Researcher: The surface this binder covers is a mostly helical patch on a GYD domain-containing protein from Acidimicrobiales. The binder is a nanobody, and numbering runs sequentially along each chain.

Target: MPKAVMFGKYSTEAWKGAVEQGATARETQVRALFESLGASLDGFYMLPGGDWDFMLMVDVPGADTLAAVKKAVSPTGAVVAQDTRVIMTAAEFDASGSGSYNAPNG

Starting binder: EVQLVESGGGLVQTGDSLRLSCAASGSIAGAIIMAWFRQAPGKQRELVARVLLDGDTGYADFAKVRFTISRDTAKQTVYLQMSSLRPEDTAVYYCAVYLSFTLYWGQGTQVTVSS

The predicted pose of the binder on its target:
Amino acid sequence: MPKAVMFGKYSTEAWKGAVEQGATARETQVRALFESLGASLDGFYMLPGGDWDFMLMVDVPGADTLAAVKKAVSPTGAVVAQDTRVIMTAAEFDASGSGSYNAPNG
Amino acid sequence: EVQLVESGGGLVQTGDSLRLSCAASGSIAGAIIMAWFRQAPGKQRELVARVLLDGDTGYADFAKVRFTISRDTAKQTVYLQMSSLRPEDTAVYYCAVYLSFTLYWGQGTQVTVSS
């Protein structure tokens, strides 16, 4: 099952909610969201510095799941910016593309 | 609170069709994700199909051609139309709804496909 990392930035209102409810409650809600799409949350991290507010790691059945998350979350206004990357382990990287060129994309 | 009740399961033959229904006892108007899952004996529960609030649908690979998910918001109901059923589709089928940051599950309905 493919793995992705997602960085996100909260709106001011979403930050207020995260402080009031606690980041642990936010993680529980996010875990249920991914579960409802057949995915699993591997980790959820608050980022105290930099431009991003949280990072999560998720196992997804495919890229359409990542699109579904974006469609479900974006209209809420809670996440005002995101950056999502499909990732692979070093072993997965070594096993892919047998005999291929030095292509920069996967 | 929302209670979900599945119906339409049963014993069928290979190649048959079935339509599963999931009726909600409370409002699901705000549900951003509605889904069908299945669990075969000794297997983990797996996504079959899901539908978003805007009507966008997604399917597991085994379901993409043979199954269709739909929702009827006015009737508070989610459907799964299954066609060309195979013995490997034998499982308990569960309805699930993501509403108010909580995932609600039905009790499940048994589908058994014989040779």

Modeller: The patch takes in the target's Gln29 to Gly38 and a second stretch around Ala68 and Lys71. Both CDR and framework residues cover it. All structures and effects on binding here are computed, not measured.

Researcher: Tell me whether p.Tyr98Trp, in CDR3, leaves binding better or worse than in the starting design.

Modeller: Far worse, by prediction. Tyr98 hydrogen-bonds to the backbone of the target's Gln29 and packs against its Ala32, Leu33 and Ser36. With tryptophan, no reliable pose emerges. The larger ring, lacking the hydroxyl, may not fit that spot.

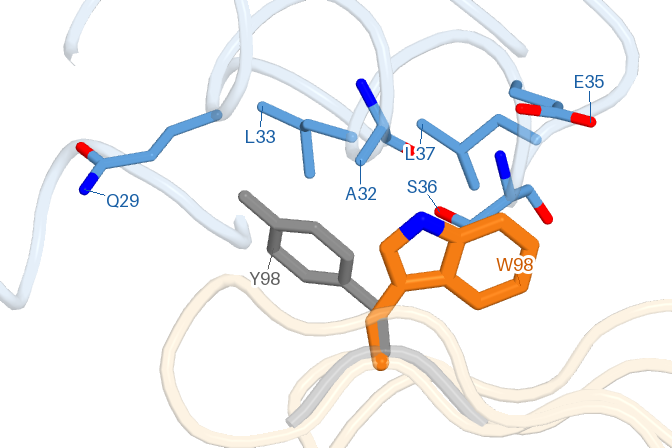
The p.Tyr98Trp variant laid onto the earlier pose near target Gln29, Ala32, Leu33 and Ser36, with the old side chain gray, the new one orange and target residues blue. In every panel, a dashed line is a polar contact in that particular model; the text follows the consensus of the predictions, so the two can differ.

Researcher: If the starting design acquires p.Ile32Leu, in CDR1, which way does binding move?

Modeller: Upward, the prediction says, and this becomes the working design. Ile32 only grazes the target's Leu33 and Ala72, while leucine grazes Ala72 and Thr76. Moving the branch point outward may suit this edge, though such light contacts explain little.

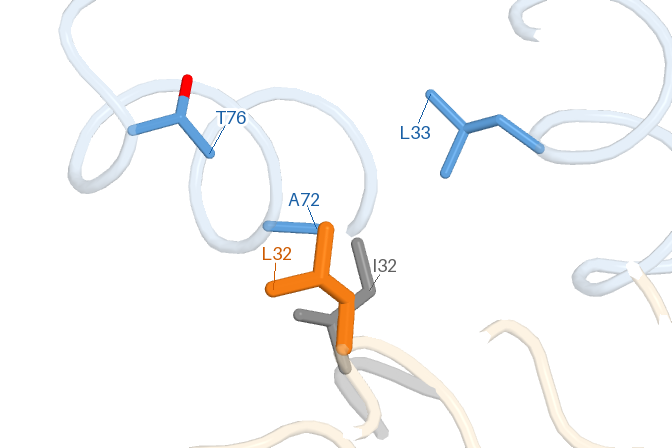
The p.Ile32Leu replacement beside target Leu33, Ala72 and Thr76.

Researcher: Is the p.Ile33Val variant, also in CDR1, a better binder than the working design?

Modeller: Yes, it is predicted to be, and the replacement is kept. Ile33 rests on the target's Ser36, Leu37 and Ala72. Valine holds the first two and lets go of Ala72. It stays nonpolar with less bulk, so perhaps it eases crowding.

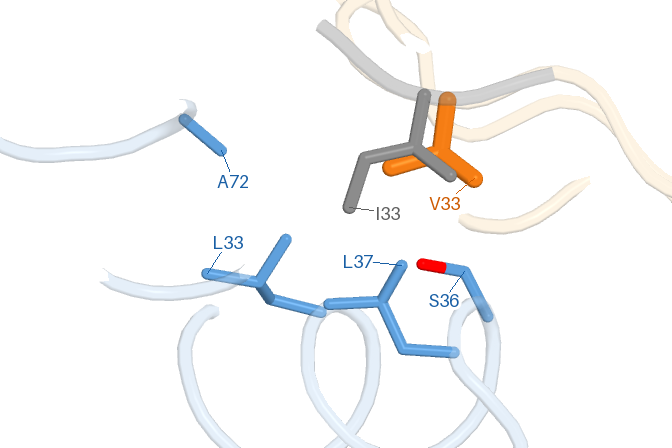
The p.Ile33Val replacement near target Ser36, Leu37 and Ala72.

Researcher: Does p.Tyr98Gln weaken binding?

Modeller: Yes, greatly, in the model. Tyrosine's bond to the target's Gln29 and its packing along that helix give way to an uncertain pose. Glutamine can form hydrogen bonds, but probably lacks the reach and flat surface needed.

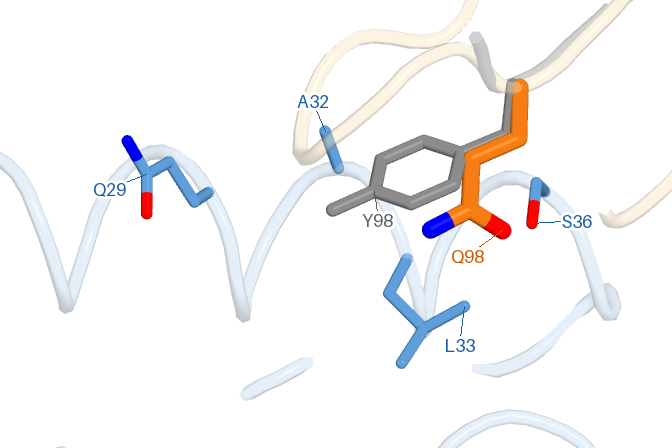
The p.Tyr98Gln variant laid onto the earlier pose, with target Gln29, Ala32, Leu33 and Ser36.

Researcher: And p.Ser100Asp/p.Phe101Gly in CDR3: good idea or bad for binding?

Modeller: Good: predicted affinity rises, and both join the working design. Neither serine nor aspartate at 100 makes lasting contact. Phe101 lies against the target's Gln29, whereas glycine just brushes Gln29 and Ala32. Aspartate and glycine often favor turns, so the loop may settle more easily, but neither can be credited alone.

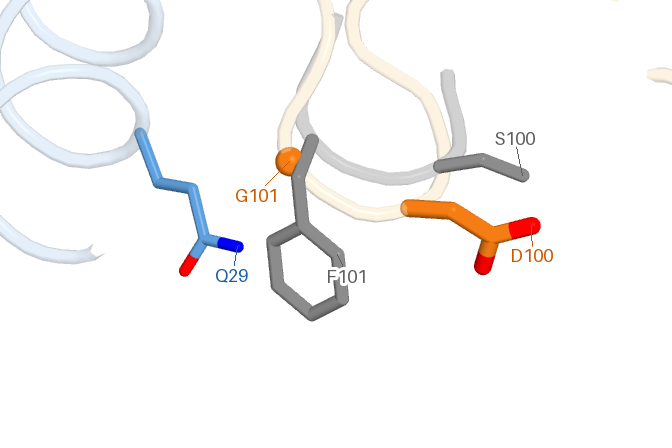
The p.Ser100Asp/p.Phe101Gly replacements near target Gln29.

Researcher: Does p.Arg50Asn, in CDR2, leave binding better or worse?

Modeller: Much worse, as modelled. Arg50 packs against the target's Leu37, while asparagine scarcely reaches Ser36 and Leu37. The binder's framework Phe37 also loses the target's Gly38. Arginine's long side chain seems to supply packing that a short amide cannot.

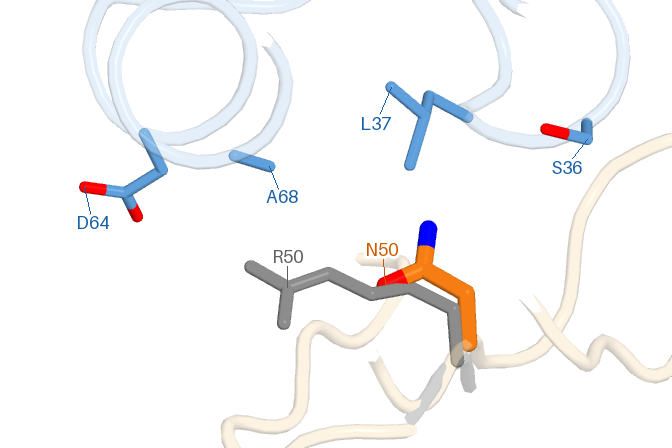
The p.Arg50Asn replacement with target Ser36, Leu37, Asp64 and Ala68.

Researcher: Suppose the working design acquires p.Leu52Glu, in CDR2. Where does binding go?

Modeller: Steeply downward, most likely. Leu52 sits against the target's Ala68 and Lys71, and the glutamate variant has no dependable pose. Although lysine could pair with an acid, this spot probably calls for nonpolar contact with the alanine and the lysine's carbon chain.

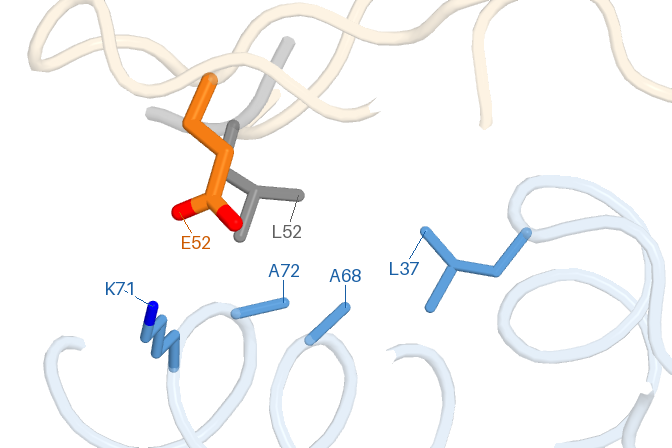
The p.Leu52Glu variant laid onto the earlier pose, with target Leu37, Ala68, Lys71 and Ala72.

Researcher: Is the p.Leu52Lys version a better binder than the working design?

Modeller: No, it is predicted to be far poorer. Leucine's packing on the target's Ala68 and Lys71 again gives way to an unresolved pose. Repulsion from Lys71 may contribute, but since both charges fare badly, losing the nonpolar side chain is the simpler inference.

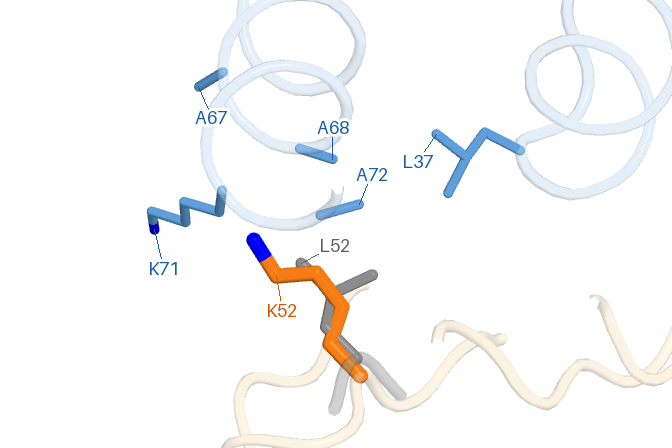
The p.Leu52Lys variant laid onto the earlier pose, near target Ala68, Lys71 and Ala72.

Researcher: Does p.Leu32Asp/p.Tyr98Leu weaken binding?

Modeller: Yes, the predicted loss is large. In the working design, Leu32 now packs on the target's Thr76, and Tyr98 bonds to Gln29 while covering Ala32 and Leu33. The variant cannot be placed with confidence. It puts a charge at a packing position and removes the ring and hydroxyl, and either change could be responsible.

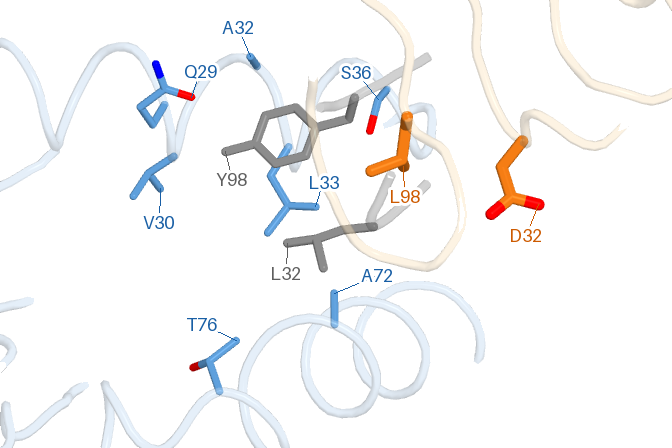
The p.Leu32Asp/p.Tyr98Leu replacements with target Gln29, Ala32, Leu33 and Thr76.

Researcher: Is p.Tyr98Arg a good idea or a bad one?

Modeller: Bad, with a sharp drop in computed binding and no trustworthy pose. Arginine is long enough to seek the target's Gln29 backbone, but its flexible, charged side chain is probably a poor substitute for a ring over Ala32 and Leu33.

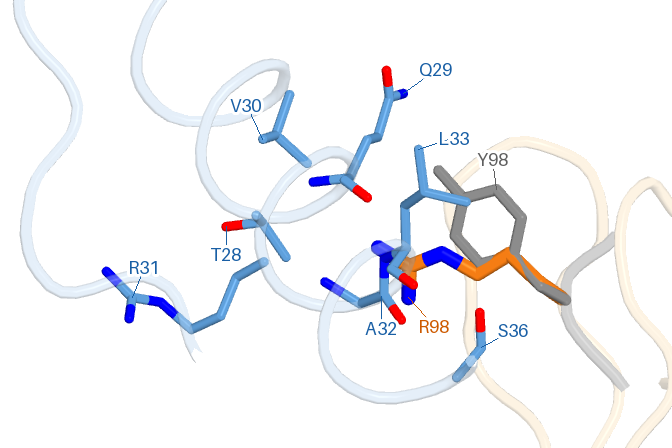
The p.Tyr98Arg variant laid onto the earlier pose, along target Thr28 to Leu33 and Ser36.

Researcher: Tell me whether p.Tyr98Asp makes binding better or worse.

Modeller: Far worse, according to the prediction. Aspartate still touches the target's Ala32, but loses Leu33 and the hydrogen bond to Gln29. The binder's Asp56 gains packing against the target's Lys71, without making up the loss. Aspartate looks too short and polar to do tyrosine's job.

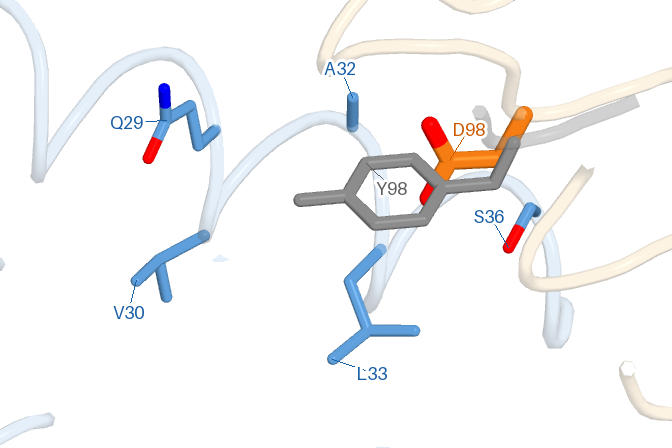
The p.Tyr98Asp replacement beside target Gln29, Ala32 and Leu33.

Researcher: If the working design takes on p.Val33Ile/p.Leu52Glu, which way does binding move?

Modeller: A long way down, in the model. Val33 packs on the target's Ser36 and Leu37, and Leu52 on Ala68 and Lys71, but the variant finds no convincing pose. Glutamate at 52 does that alone, so this says little about restoring isoleucine.

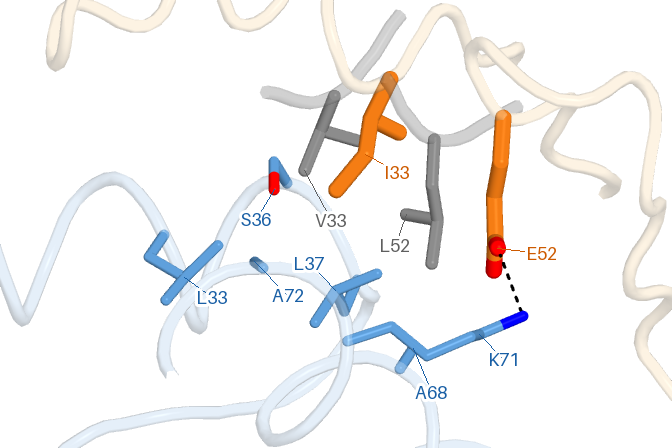
The p.Val33Ile/p.Leu52Glu replacements with target Ser36, Leu37, Ala68 and Lys71.

Researcher: Does p.Leu32Val/p.Leu103Phe make a better binder?

Modeller: No, the prediction is for a much poorer one. Valine at 32 meets the target's Ala72 instead of Thr76. Leu103, in CDR3, packs on the target's Glu35 and Ser36, whereas phenylalanine lies on Ala32, Leu33 and Ser36, with a backbone hydrogen bond to Gln29.

The rest shifts too. The binder's Leu47 and Arg50 pick up the target's Ser36, and its Asp54 forms a salt bridge with Lys71. Meanwhile its Val33, Phe37 and Arg50 lose the target's Ser36, Gly38 and Leu37, respectively. The binder appears to slide into a less favorable position despite the new contacts, though neither replacement is isolated as the cause.

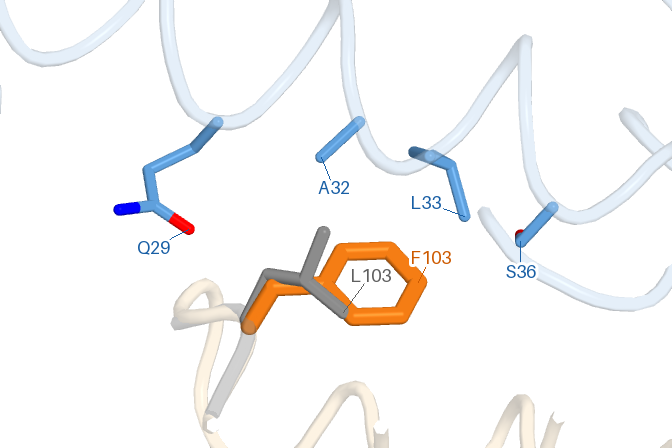
The p.Leu103Phe replacement, with the old binder laid onto the new pose, near target Gln29, Ala32, Leu33 and Ser36.

Researcher: Does p.Arg50Lys weaken binding?

Modeller: Yes, it is expected to weaken it severely. Where arginine packs on the target's Leu37, lysine leaves the pose undetermined. Positive charge and a long chain seem insufficient, so arginine's extra reach or flat guanidinium group may matter.

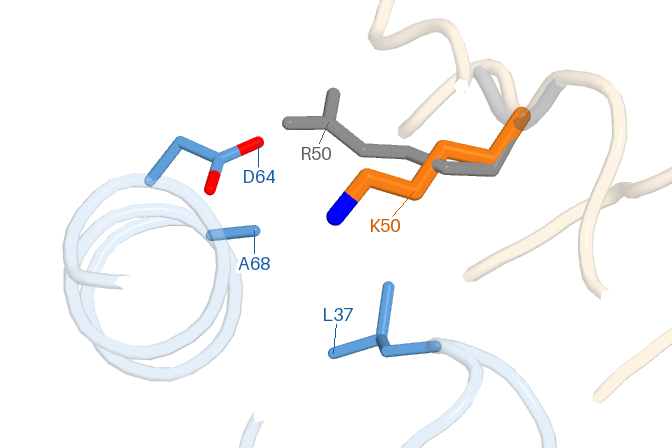
The p.Arg50Lys variant laid onto the earlier pose, with target Leu37, Asp64 and Ala68.

Researcher: What about p.Asp100Gly/p.Leu103Asn: good idea or bad?

Modeller: Bad, as predicted binding drops. Position 100 has no steady contact either way. Asn103 touches the target's Ala32 and hydrogen-bonds to its backbone, giving up leucine's packing on Glu35 and Ser36. The binder's Asp56 gains packing on the target's Lys71. The lost leucine contacts may outweigh these gains, or another glycine may loosen the loop.

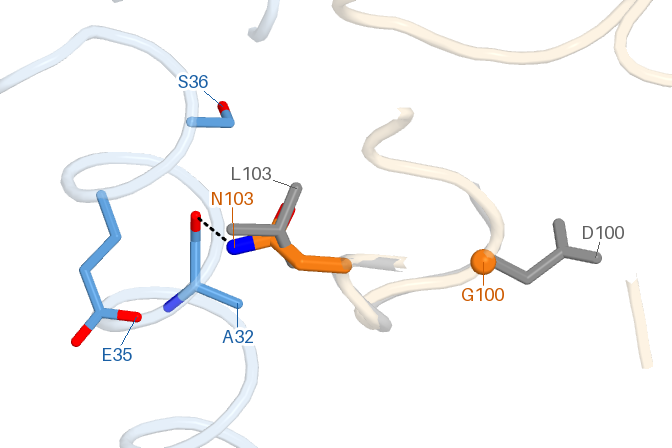
The p.Asp100Gly/p.Leu103Asn replacements near target Ala32, Glu35 and Ser36.

Researcher: Is binding better or worse with p.Leu52Val?

Modeller: It is computed to be far worse. Leucine presses on the target's Ala68 and Lys71, while valine only skims those and Leu37. The binder's Arg50 gains a salt bridge and a hydrogen bond with the target's Asp64, the latter to its backbone, and the binder's Asp54 packs on Lys71. These do not compensate, suggesting that position 52 needs leucine's reach as well as its nonpolar character.

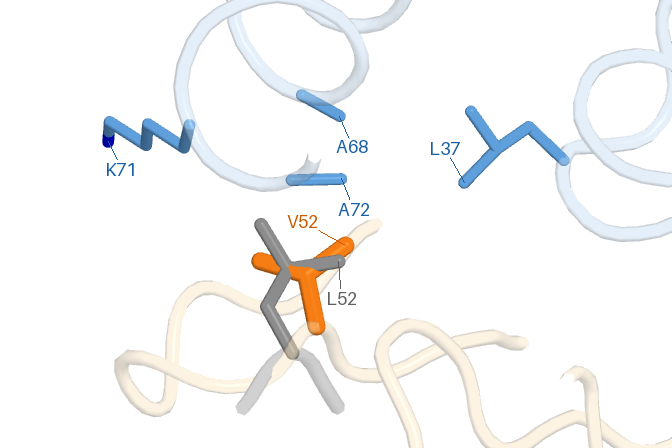
The p.Leu52Val replacement with target Leu37, Ala68, Lys71 and Ala72.

Researcher: Should the working design acquire p.Tyr98Ile, where does binding go?

Modeller: Sharply downward, most likely, and the pose becomes unreliable. Isoleucine could offer nonpolar surface to the target's Ala32 and Leu33, but its side chain cannot hydrogen-bond to Gln29. Hydrophobicity alone appears not to be enough.

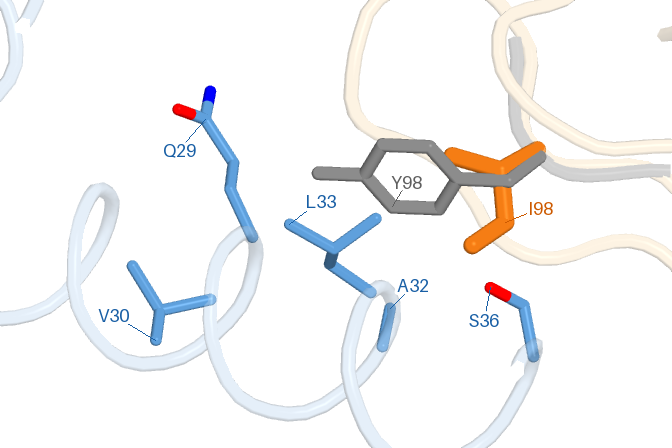
The p.Tyr98Ile variant laid onto the earlier pose, with target Gln29, Ala32, Leu33 and Ser36.

Researcher: Which design comes out best overall?

Modeller: The one carrying p.Ile32Leu/p.Ile33Val/p.Ser100Asp/p.Phe101Gly. It is predicted to bind far better than the start, with a confidently modelled interface.

Final binder: EVQLVESGGGLVQTGDSLRLSCAASGSIAGALVMAWFRQAPGKQRELVARVLLDGDTGYADFAKVRFTISRDTAKQTVYLQMSSLRPEDTAVYYCAVYLDGTLYWGQGTQVTVSS

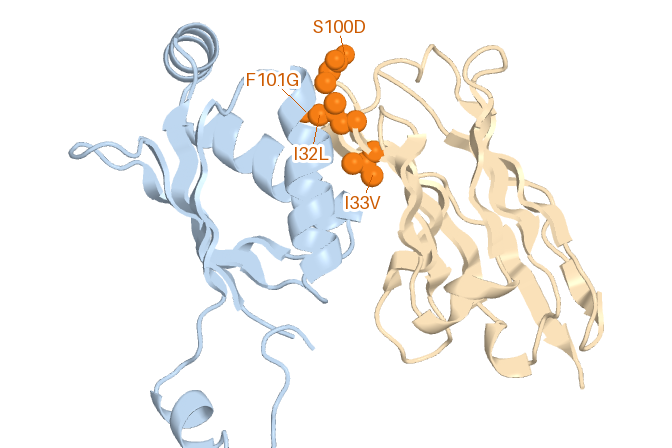
The whole final complex, with the target pale blue, the binder pale orange and side chains that differ from the start as orange spheres.

Researcher: What does this target want from a binder?

Modeller: The predictions favor closely fitted packing, anchored by the binder's Tyr98, Arg50 and Leu52. Tyrosine combines a ring over the target's Ala32 and Leu33 with a hydrogen bond to the Gln29 backbone. Arginine covers the target's Leu37, and leucine reaches its Ala68 and Lys71. Every variant altering these positions is predicted to bind far worse, even with tryptophan, lysine and valine as the respective near matches.

Around them, the predictions favor Leu32 against the target's Thr76, a compact Val33 on its Ser36 and Leu37, and Asp100 with Gly101 in CDR3. Leu103 on the target's Glu35 and Ser36 seems worth keeping, though it is only replaced alongside other changes. The binder's framework Phe37 and Leu47 cover the target's Gly38, and its Asp56 forms a salt bridge with Lys71, all untested by replacement.

The predictions argue against a charge or a shorter side chain at binder positions 52 and 98, and against trading established packing for new polar contacts.